Client: What surface of the target does this binder cover?

Consultant: It lies across several helices and adjoining loops of a DUF309 domain-containing protein from Cetobacterium, where charged, polar and hydrophobic side chains mingle. The structures and outcomes we are discussing all come from computation, with nothing measured.

Client: Here is the target sequence: MKNKEKYREFMDTFQIQRDFFKCHEILEEIWIEETKCETRKHVSINLLLIAVGLYHWRNKNYKGAIQVLENSLNNYDEVSKDIERLNIDSKYLKQKVLGAIESLKIKKEYEEIYLPIY

And here is the starting minibinder, of 76 residues: MSEEEEKREREIELEEKKREVYKLLEELKSKGSEHSDEAEEFVDKLIKTNKPEALEKAIEKLQIFIGDADHKLENQ

This is the structural model for those sequences.
């Protein structure tokens, strides 16, 4: 199925390449294809914003990273099963995002966050 | 509120979002962002959908690029 390959490409880009801007582009394509732009309540938006948050953190844009990561948690519980379908521990990922937000508030240097795989 | 009034309100809100999208795109370009060509391309694609969620996504993406451009300018 076409989108399964794009999710796999996202996972490789995030977990291995660490190219968070490319993650954003892949997930945006998924969002357009799967929702036809009818709703922003979709797992691709949550994952997209996590990647953008890490992009900003790595570039030392602390304010931008905080805002984007906070937005990544909007409707997070509603998409947690979709996250789990990607073999990602959604609860642990949420804890990592919350921890990153707290680290960013004190301008802590970038720390790698990986999608926690089962 | 009548169906005709609701349609007119949606059209007004949609046009306002389109104006905001173009305004943000011009702001990004004026900052010399490396993302300006990419932004023009996705704005064109998303504007053509004529859907409010697509316009909101365009606004959000442009705000990300503007934030990145502002940060880079501050660090020059």

What happens with Asp68His, in the binder's third helix?

Consultant: It is inferior by the score to the parent sequence, meaning the best design so far. Binder Asp68 only grazes target Tyr55, His56, Asn59 and Asn61. The histidine variant cannot be placed reliably on the target, so the cause is unclear.

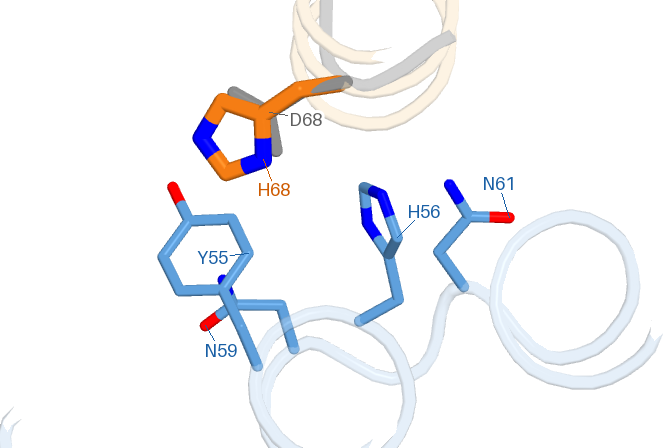
Asp68His is overlaid on the parent's pose, with the old side chain gray, the new one orange, and target Tyr55, His56, Asn59 and Asn61 blue. Only one of the repeated predictions is pictured each time, with dashes for its possible hydrogen bonds; some don't hold up in repeat predictions, and the text doesn't count them.

Client: And Lys51Glu, in the loop before that helix?

Consultant: That mutation is predicted to be damaging. The lysine hydrogen-bonds to the backbone of target Lys36, rests against Cys37 and forms a salt bridge with Glu38. The variant's placement is uncertain, but target Glu38 would plausibly repel another glutamate.

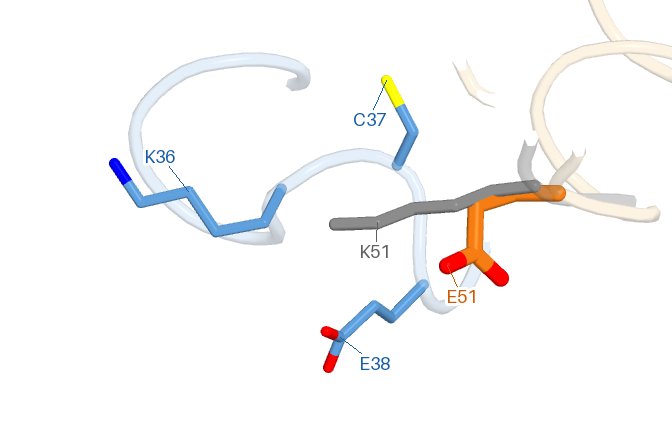
Lys51Glu is shown with target Lys36, Cys37 and Glu38.

Client: How does Lys61Tyr fare, in the third helix?

Consultant: It is predicted to be tolerated, with no clear gain, so the parent sequence stays. Tyrosine keeps the contact with target His24 but gives up salt bridges to Glu25 and Glu28, suggesting that those charge pairs are dispensable.

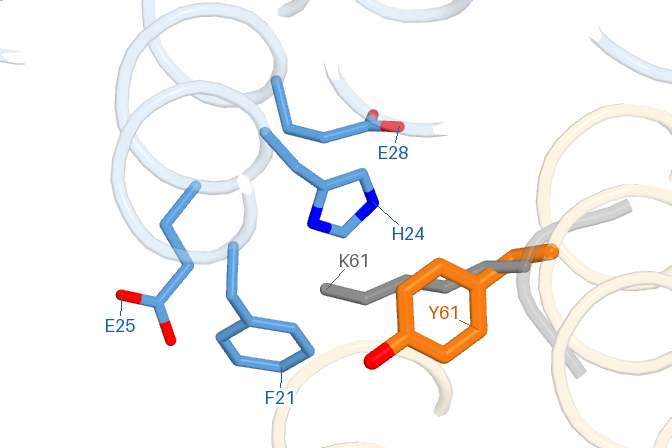
Lys61Tyr appears beside target Phe21, His24, Glu25 and Glu28.

Client: What about Lys61Arg?

Consultant: By the score, it is inferior. Arginine preserves the charge facing target Glu25 and Glu28, yet no dependable arrangement emerges. Since bulky tyrosine is accepted, size alone is no explanation either.

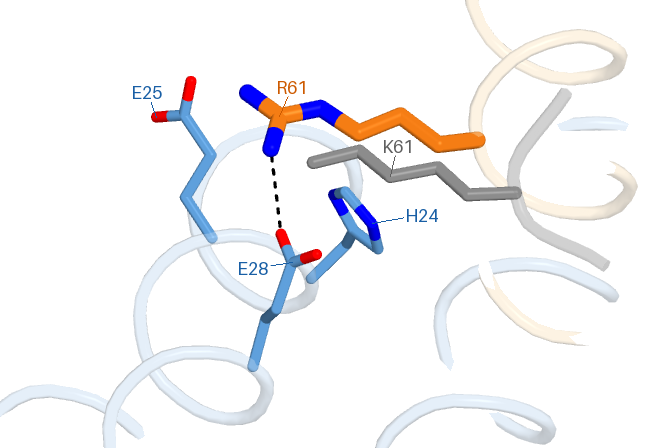
Lys61Arg is drawn with target His24, Glu25 and Glu28.

Client: And Leu46Thr, in the second helix?

Consultant: This is predicted to be damaging. The leucine only brushes target Ile32 and Cys37, and the variant has no reliable placement. Threonine may weaken the binder's helix or core, though the contacts cannot show that.

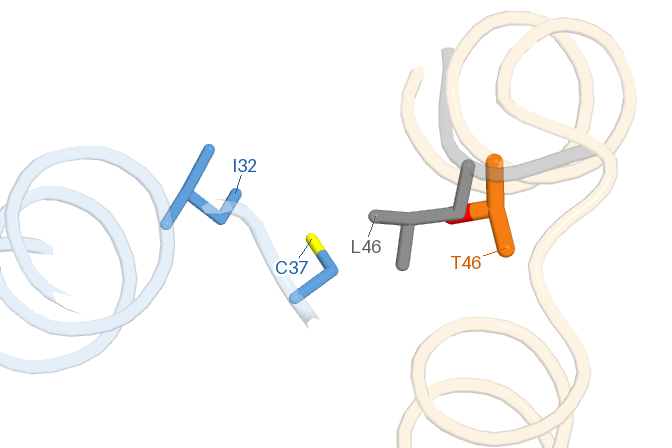
Leu46Thr is overlaid on the parent's pose near target Ile32 and Cys37.

Client: What does Glu38Arg do, in the same helix?

Consultant: It is predicted to be advantageous and enters the parent sequence. The binder's glutamate lies against target Phe21, close to the like-charged Glu25. Arginine forms a salt bridge with Glu25, probably turning repulsion into attraction. Binder Phe65 also gains contact with target His24.

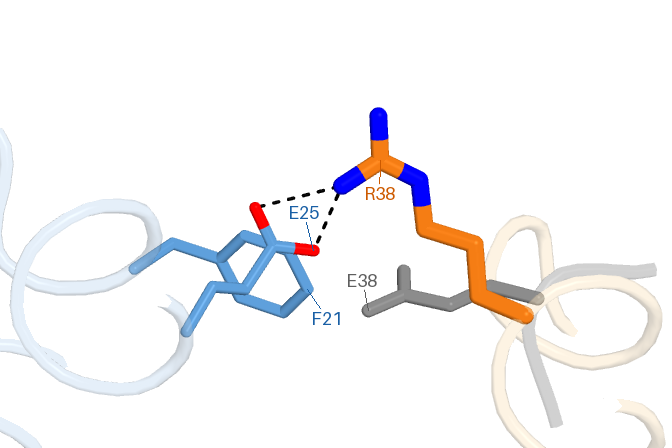
Glu38Arg is shown with target Phe21 and Glu25.

Client: Back in the loop, how about Lys51Asp?

Consultant: It is far inferior by the score. No trustworthy pose results, but a short, acidic side chain seems ill suited to replace lysine's bonds to target Glu38 and the Lys36 backbone.

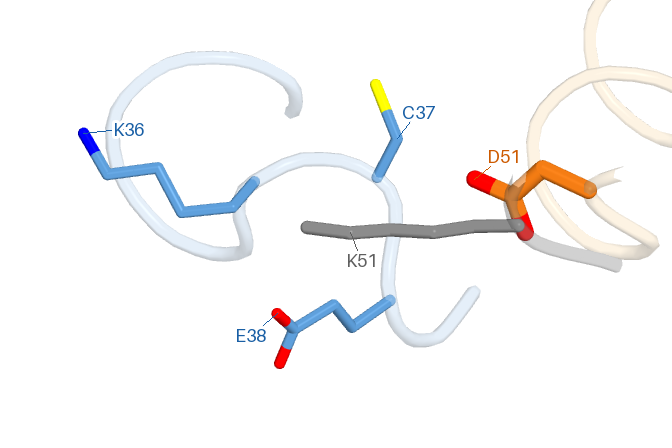
Lys51Asp appears with target Lys36, Cys37 and Glu38.

Client: What comes of Lys57Tyr/Phe65Tyr, both in the third helix?

Consultant: The pair is predicted to be damaging. Binder Tyr57 trades a salt bridge with target Glu28 for a hydrogen bond, keeps Trp31 and Ile45, and reaches Leu48. Binder Tyr65 stays on target Phe21 and hydrogen-bonds to His24. These reasonable-looking contacts do not explain the loss or show which mutation causes it.

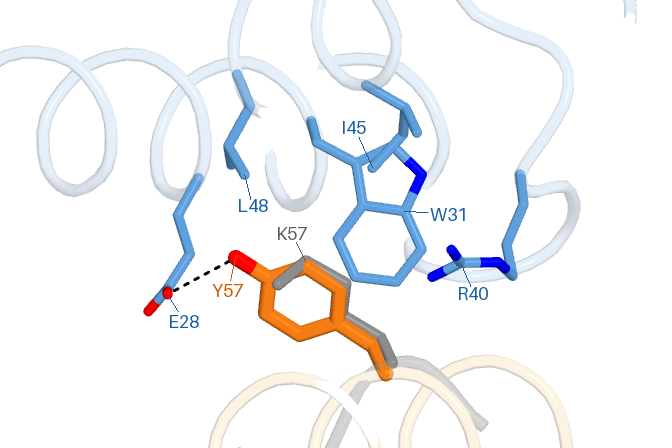
Lys57Tyr is drawn among target Glu28, Trp31, Arg40, Ile45 and Leu48.

Client: And Phe42Leu/Phe65Ile, spanning the second and third helices?

Consultant: That variant is inferior by the score. In the parent, binder Phe42 touches target Glu28, while binder Phe65 lies against target Phe21 and His24. Smaller side chains might leave gaps, but the pose is uncertain and the effects cannot be separated.

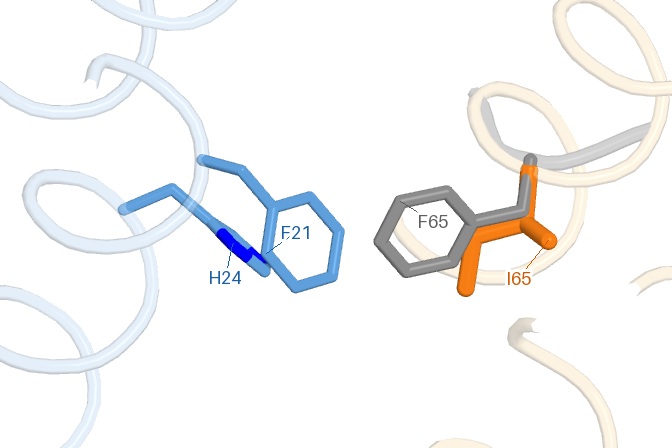
Phe65Ile is overlaid on the parent's pose beside target Phe21 and His24.

Client: What about Lys57Tyr alone?

Consultant: It is superior by the score and is carried forward. The ring lies against target Trp31, Ile45 and Leu48, with a hydrogen bond to Glu28, which seems to suit a hydrophobic patch with an acidic edge. The gain comes despite binder Phe42 and Lys61 losing their packing against target Glu28, and binder Phe65 leaving target His24. By comparison, Phe65Tyr appears to be the liability in the earlier pair.

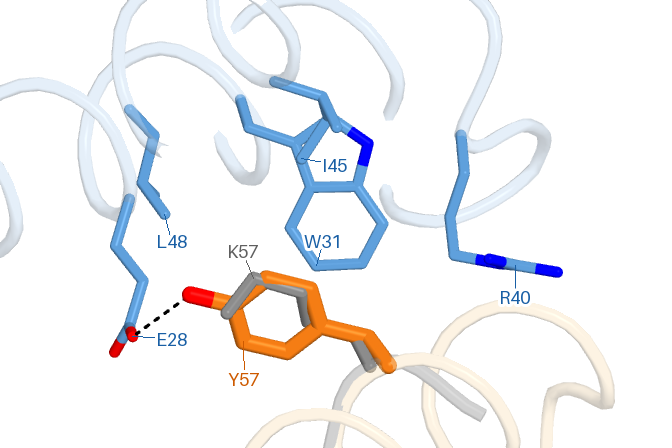
Lys57Tyr is shown with target Glu28, Trp31, Arg40, Ile45 and Leu48.

Client: How does Lys51Tyr compare with this parent?

Consultant: It is predicted to be damaging. Tyrosine hydrogen-bonds to target Glu38 but loses the salt bridge and the contacts with Lys36 and Cys37. New hydrogen bonds from binder Glu53 to target Thr39 and Arg40 apparently do not compensate.

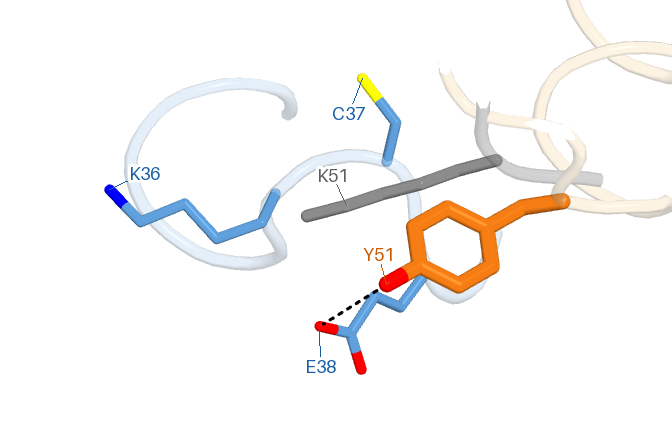
Lys51Tyr appears beside target Lys36, Cys37 and Glu38.

Client: And His71Ser, near the end of the third helix?

Consultant: That is predicted to be severely damaging. Serine keeps histidine's contact with target Asn61 and even adds a hydrogen bond to the Asn59 backbone. The contacts do not account for so large a drop.

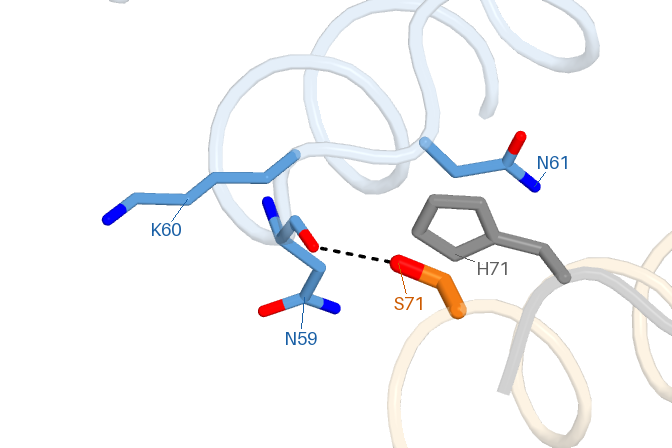
His71Ser is drawn with target Asn59, Lys60 and Asn61.

Client: What happens with the reversal, Arg38Glu?

Consultant: It is inferior by the score, so arginine stays. Contact with target Phe21 persists, but the salt bridge to Glu25 gives way to neighbouring negative charges, supporting the electrostatic reading of this position.

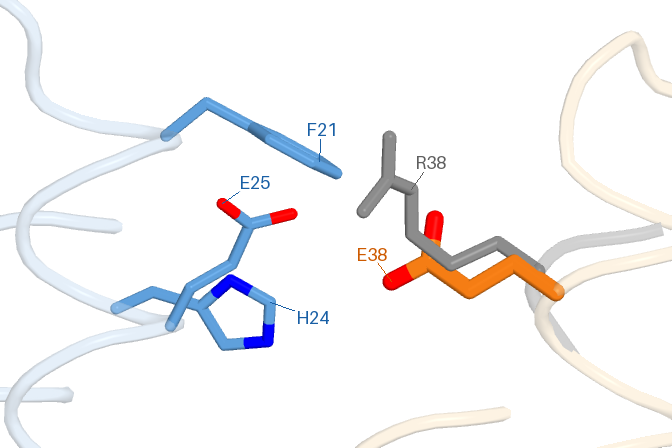
Arg38Glu is shown with target Phe21, His24 and Glu25.

Client: How about Glu53Asp/Tyr57Phe, in the third helix?

Consultant: Together they are far inferior by the score. Binder Asp53 gains a hydrogen bond to the target's Thr39 backbone but loses the Glu38 contact and the Arg40 salt bridge. Binder Phe57 keeps the ring's packing but lacks the hydroxyl that bonds to target Glu28. Either mutation could be responsible.

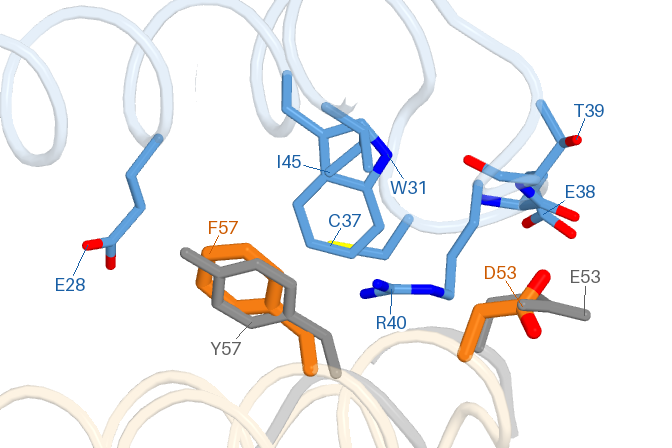
Glu53Asp/Tyr57Phe appears with target residues including Glu28, Trp31, Thr39 and Arg40.

Client: And His71Trp?

Consultant: This mutation is predicted to be damaging. Tryptophan touches target Lys60 as well as Asn61, so lost contact is not the reason. With both a smaller and a larger replacement faring worse, histidine's particular shape or polarity may matter.

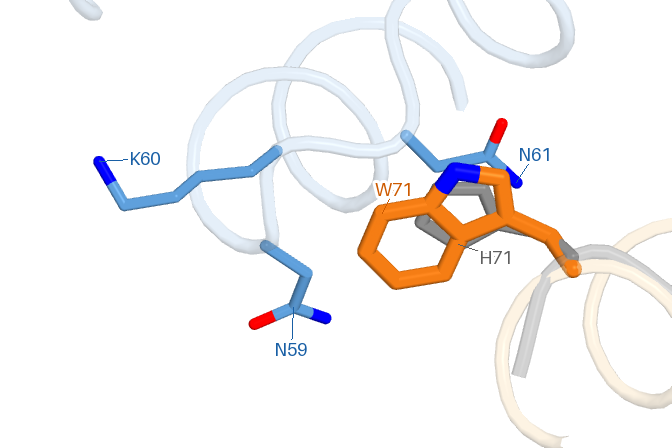
His71Trp is drawn beside target Asn59, Lys60 and Asn61.

Client: What does Gly67Ser do, one helical turn earlier?

Consultant: It is predicted to be highly advantageous and joins the parent sequence. Glycine hardly reaches target Asn61, whereas serine brings hydrogen bonds to it involving both side chain and backbone. Binder Glu60 also gains contact with target Leu49, and binder His71 with target Lys60. The small hydroxyl probably suits asparagine's amide, and replacing flexible glycine may steady the helix.

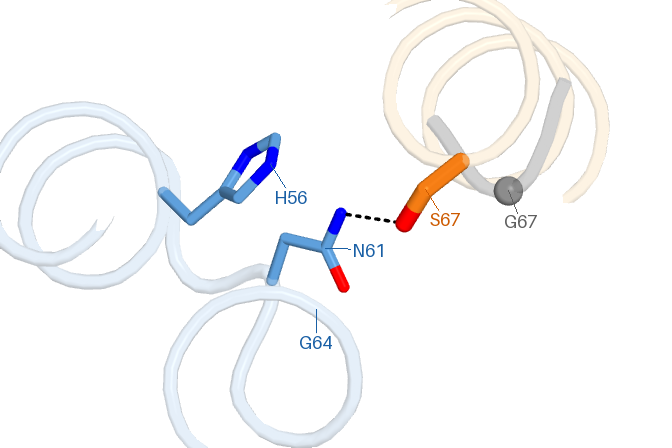
Gly67Ser is shown with target His56, Asn61 and Gly64.

Client: How does Lys51His fare?

Consultant: By the score, it is far inferior. Histidine merely touches target Glu38, without the salt bridge, the Cys37 contact or the bond to the Lys36 backbone. Like the other replacements here, it probably misses lysine's combination of reach and positive charge.

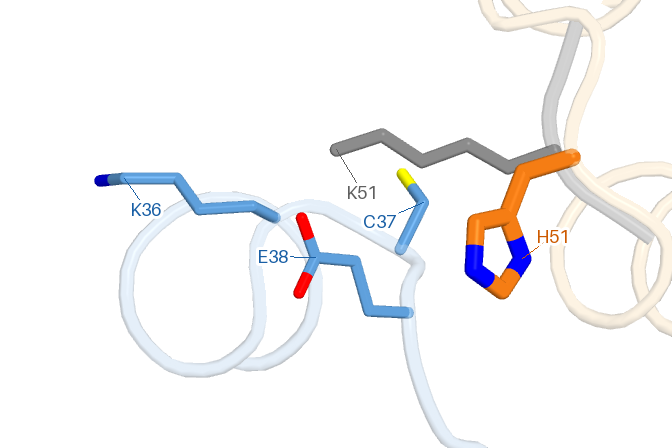
Lys51His appears with target Lys36, Cys37 and Glu38.

Client: And Glu53Asp by itself?

Consultant: It is predicted to be tolerated, though it is not adopted. Aspartate keeps the contacts with target Glu38, Thr39 and Arg40 and adds a hydrogen bond to the Arg40 backbone. This points toward Tyr57Phe as the costly half of the earlier pair, although the parent has changed in between.

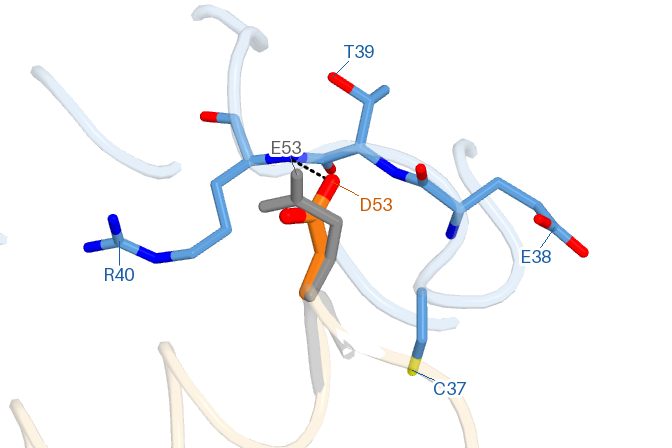
Glu53Asp is drawn with target Cys37, Glu38, Thr39 and Arg40.

Client: What about Glu20Lys/Asp68Leu, in the first and third helices?

Consultant: The variant is superior by the score, and both mutations are kept. Binder position 20 has no persistent target contact before or after. Binder Leu68 gives up aspartate's hydrogen bond to target Tyr55 but nestles against Tyr55, His56 and Asn59, while binder His35 now hydrogen-bonds to that tyrosine. Binder Glu53 gains a salt bridge to target Arg40, and binder Glu60 and Ile64 lose contact with target Leu49 and Val52, respectively. Leucine's fit against the rings is a plausible cause, but neither mutation is tested alone.

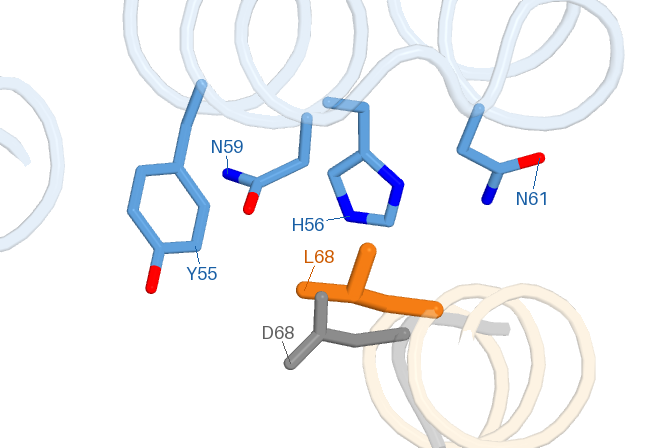
Asp68Leu is shown with target Tyr55, His56, Asn59 and Asn61.

Client: Which design comes out best overall?

Consultant: The one carrying Glu20Lys/Glu38Arg/Lys57Tyr/Gly67Ser/Asp68Leu. It is far superior to the start by the score, and its interface is predicted with confidence.

Its sequence is: MSEEEEKREREIELEEKKRKVYKLLEELKSKGSEHSDRAEEFVDKLIKTNKPEALEYAIEKLQIFISLADHKLENQ

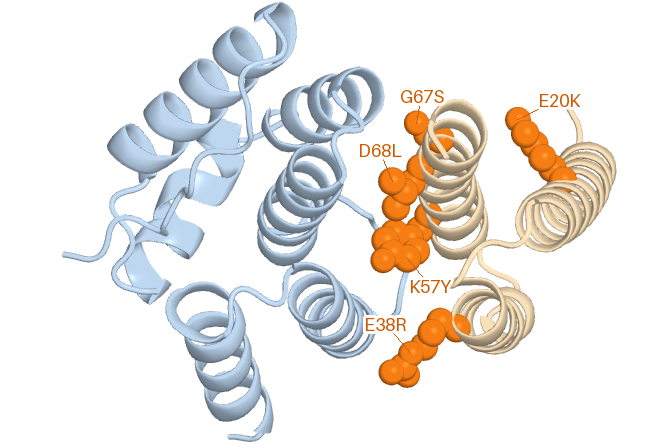
The final complex has the target in pale blue, the binder in pale orange, and side chains that differ from the start as orange spheres.

Client: So what does this target want from a binder?

Consultant: The predictions favor an interface carried mainly by the third helix, supported by well-placed positive charges: binder Arg38 opposite target Glu25, and binder Lys51 opposite target Glu38. At binder position 57 they favor tyrosine, with a ring for target Trp31, Ile45 and Leu48 and a hydroxyl for Glu28.

Beside the target's Asn61 loop, they favor a small hydrogen-bonding serine at binder position 67 and histidine at 71. Phenylalanine at 65, against target Phe21, and leucine at 68, against target Tyr55 and His56, also look preferable, though that evidence comes from paired mutations. There is some freedom at binder position 53, which accepts aspartate, and at 61, which accepts tyrosine.

On the binder, the predictions argue against acids at 38 or 51, rings at 51, arginine at 61, threonine at 46, histidine at 68, serine or tryptophan at 71, and probably removing the hydroxyl at 57 or adding one at 65. An extra hydrogen bond is not enough to improve predicted binding, since several variants gain one and still fall behind.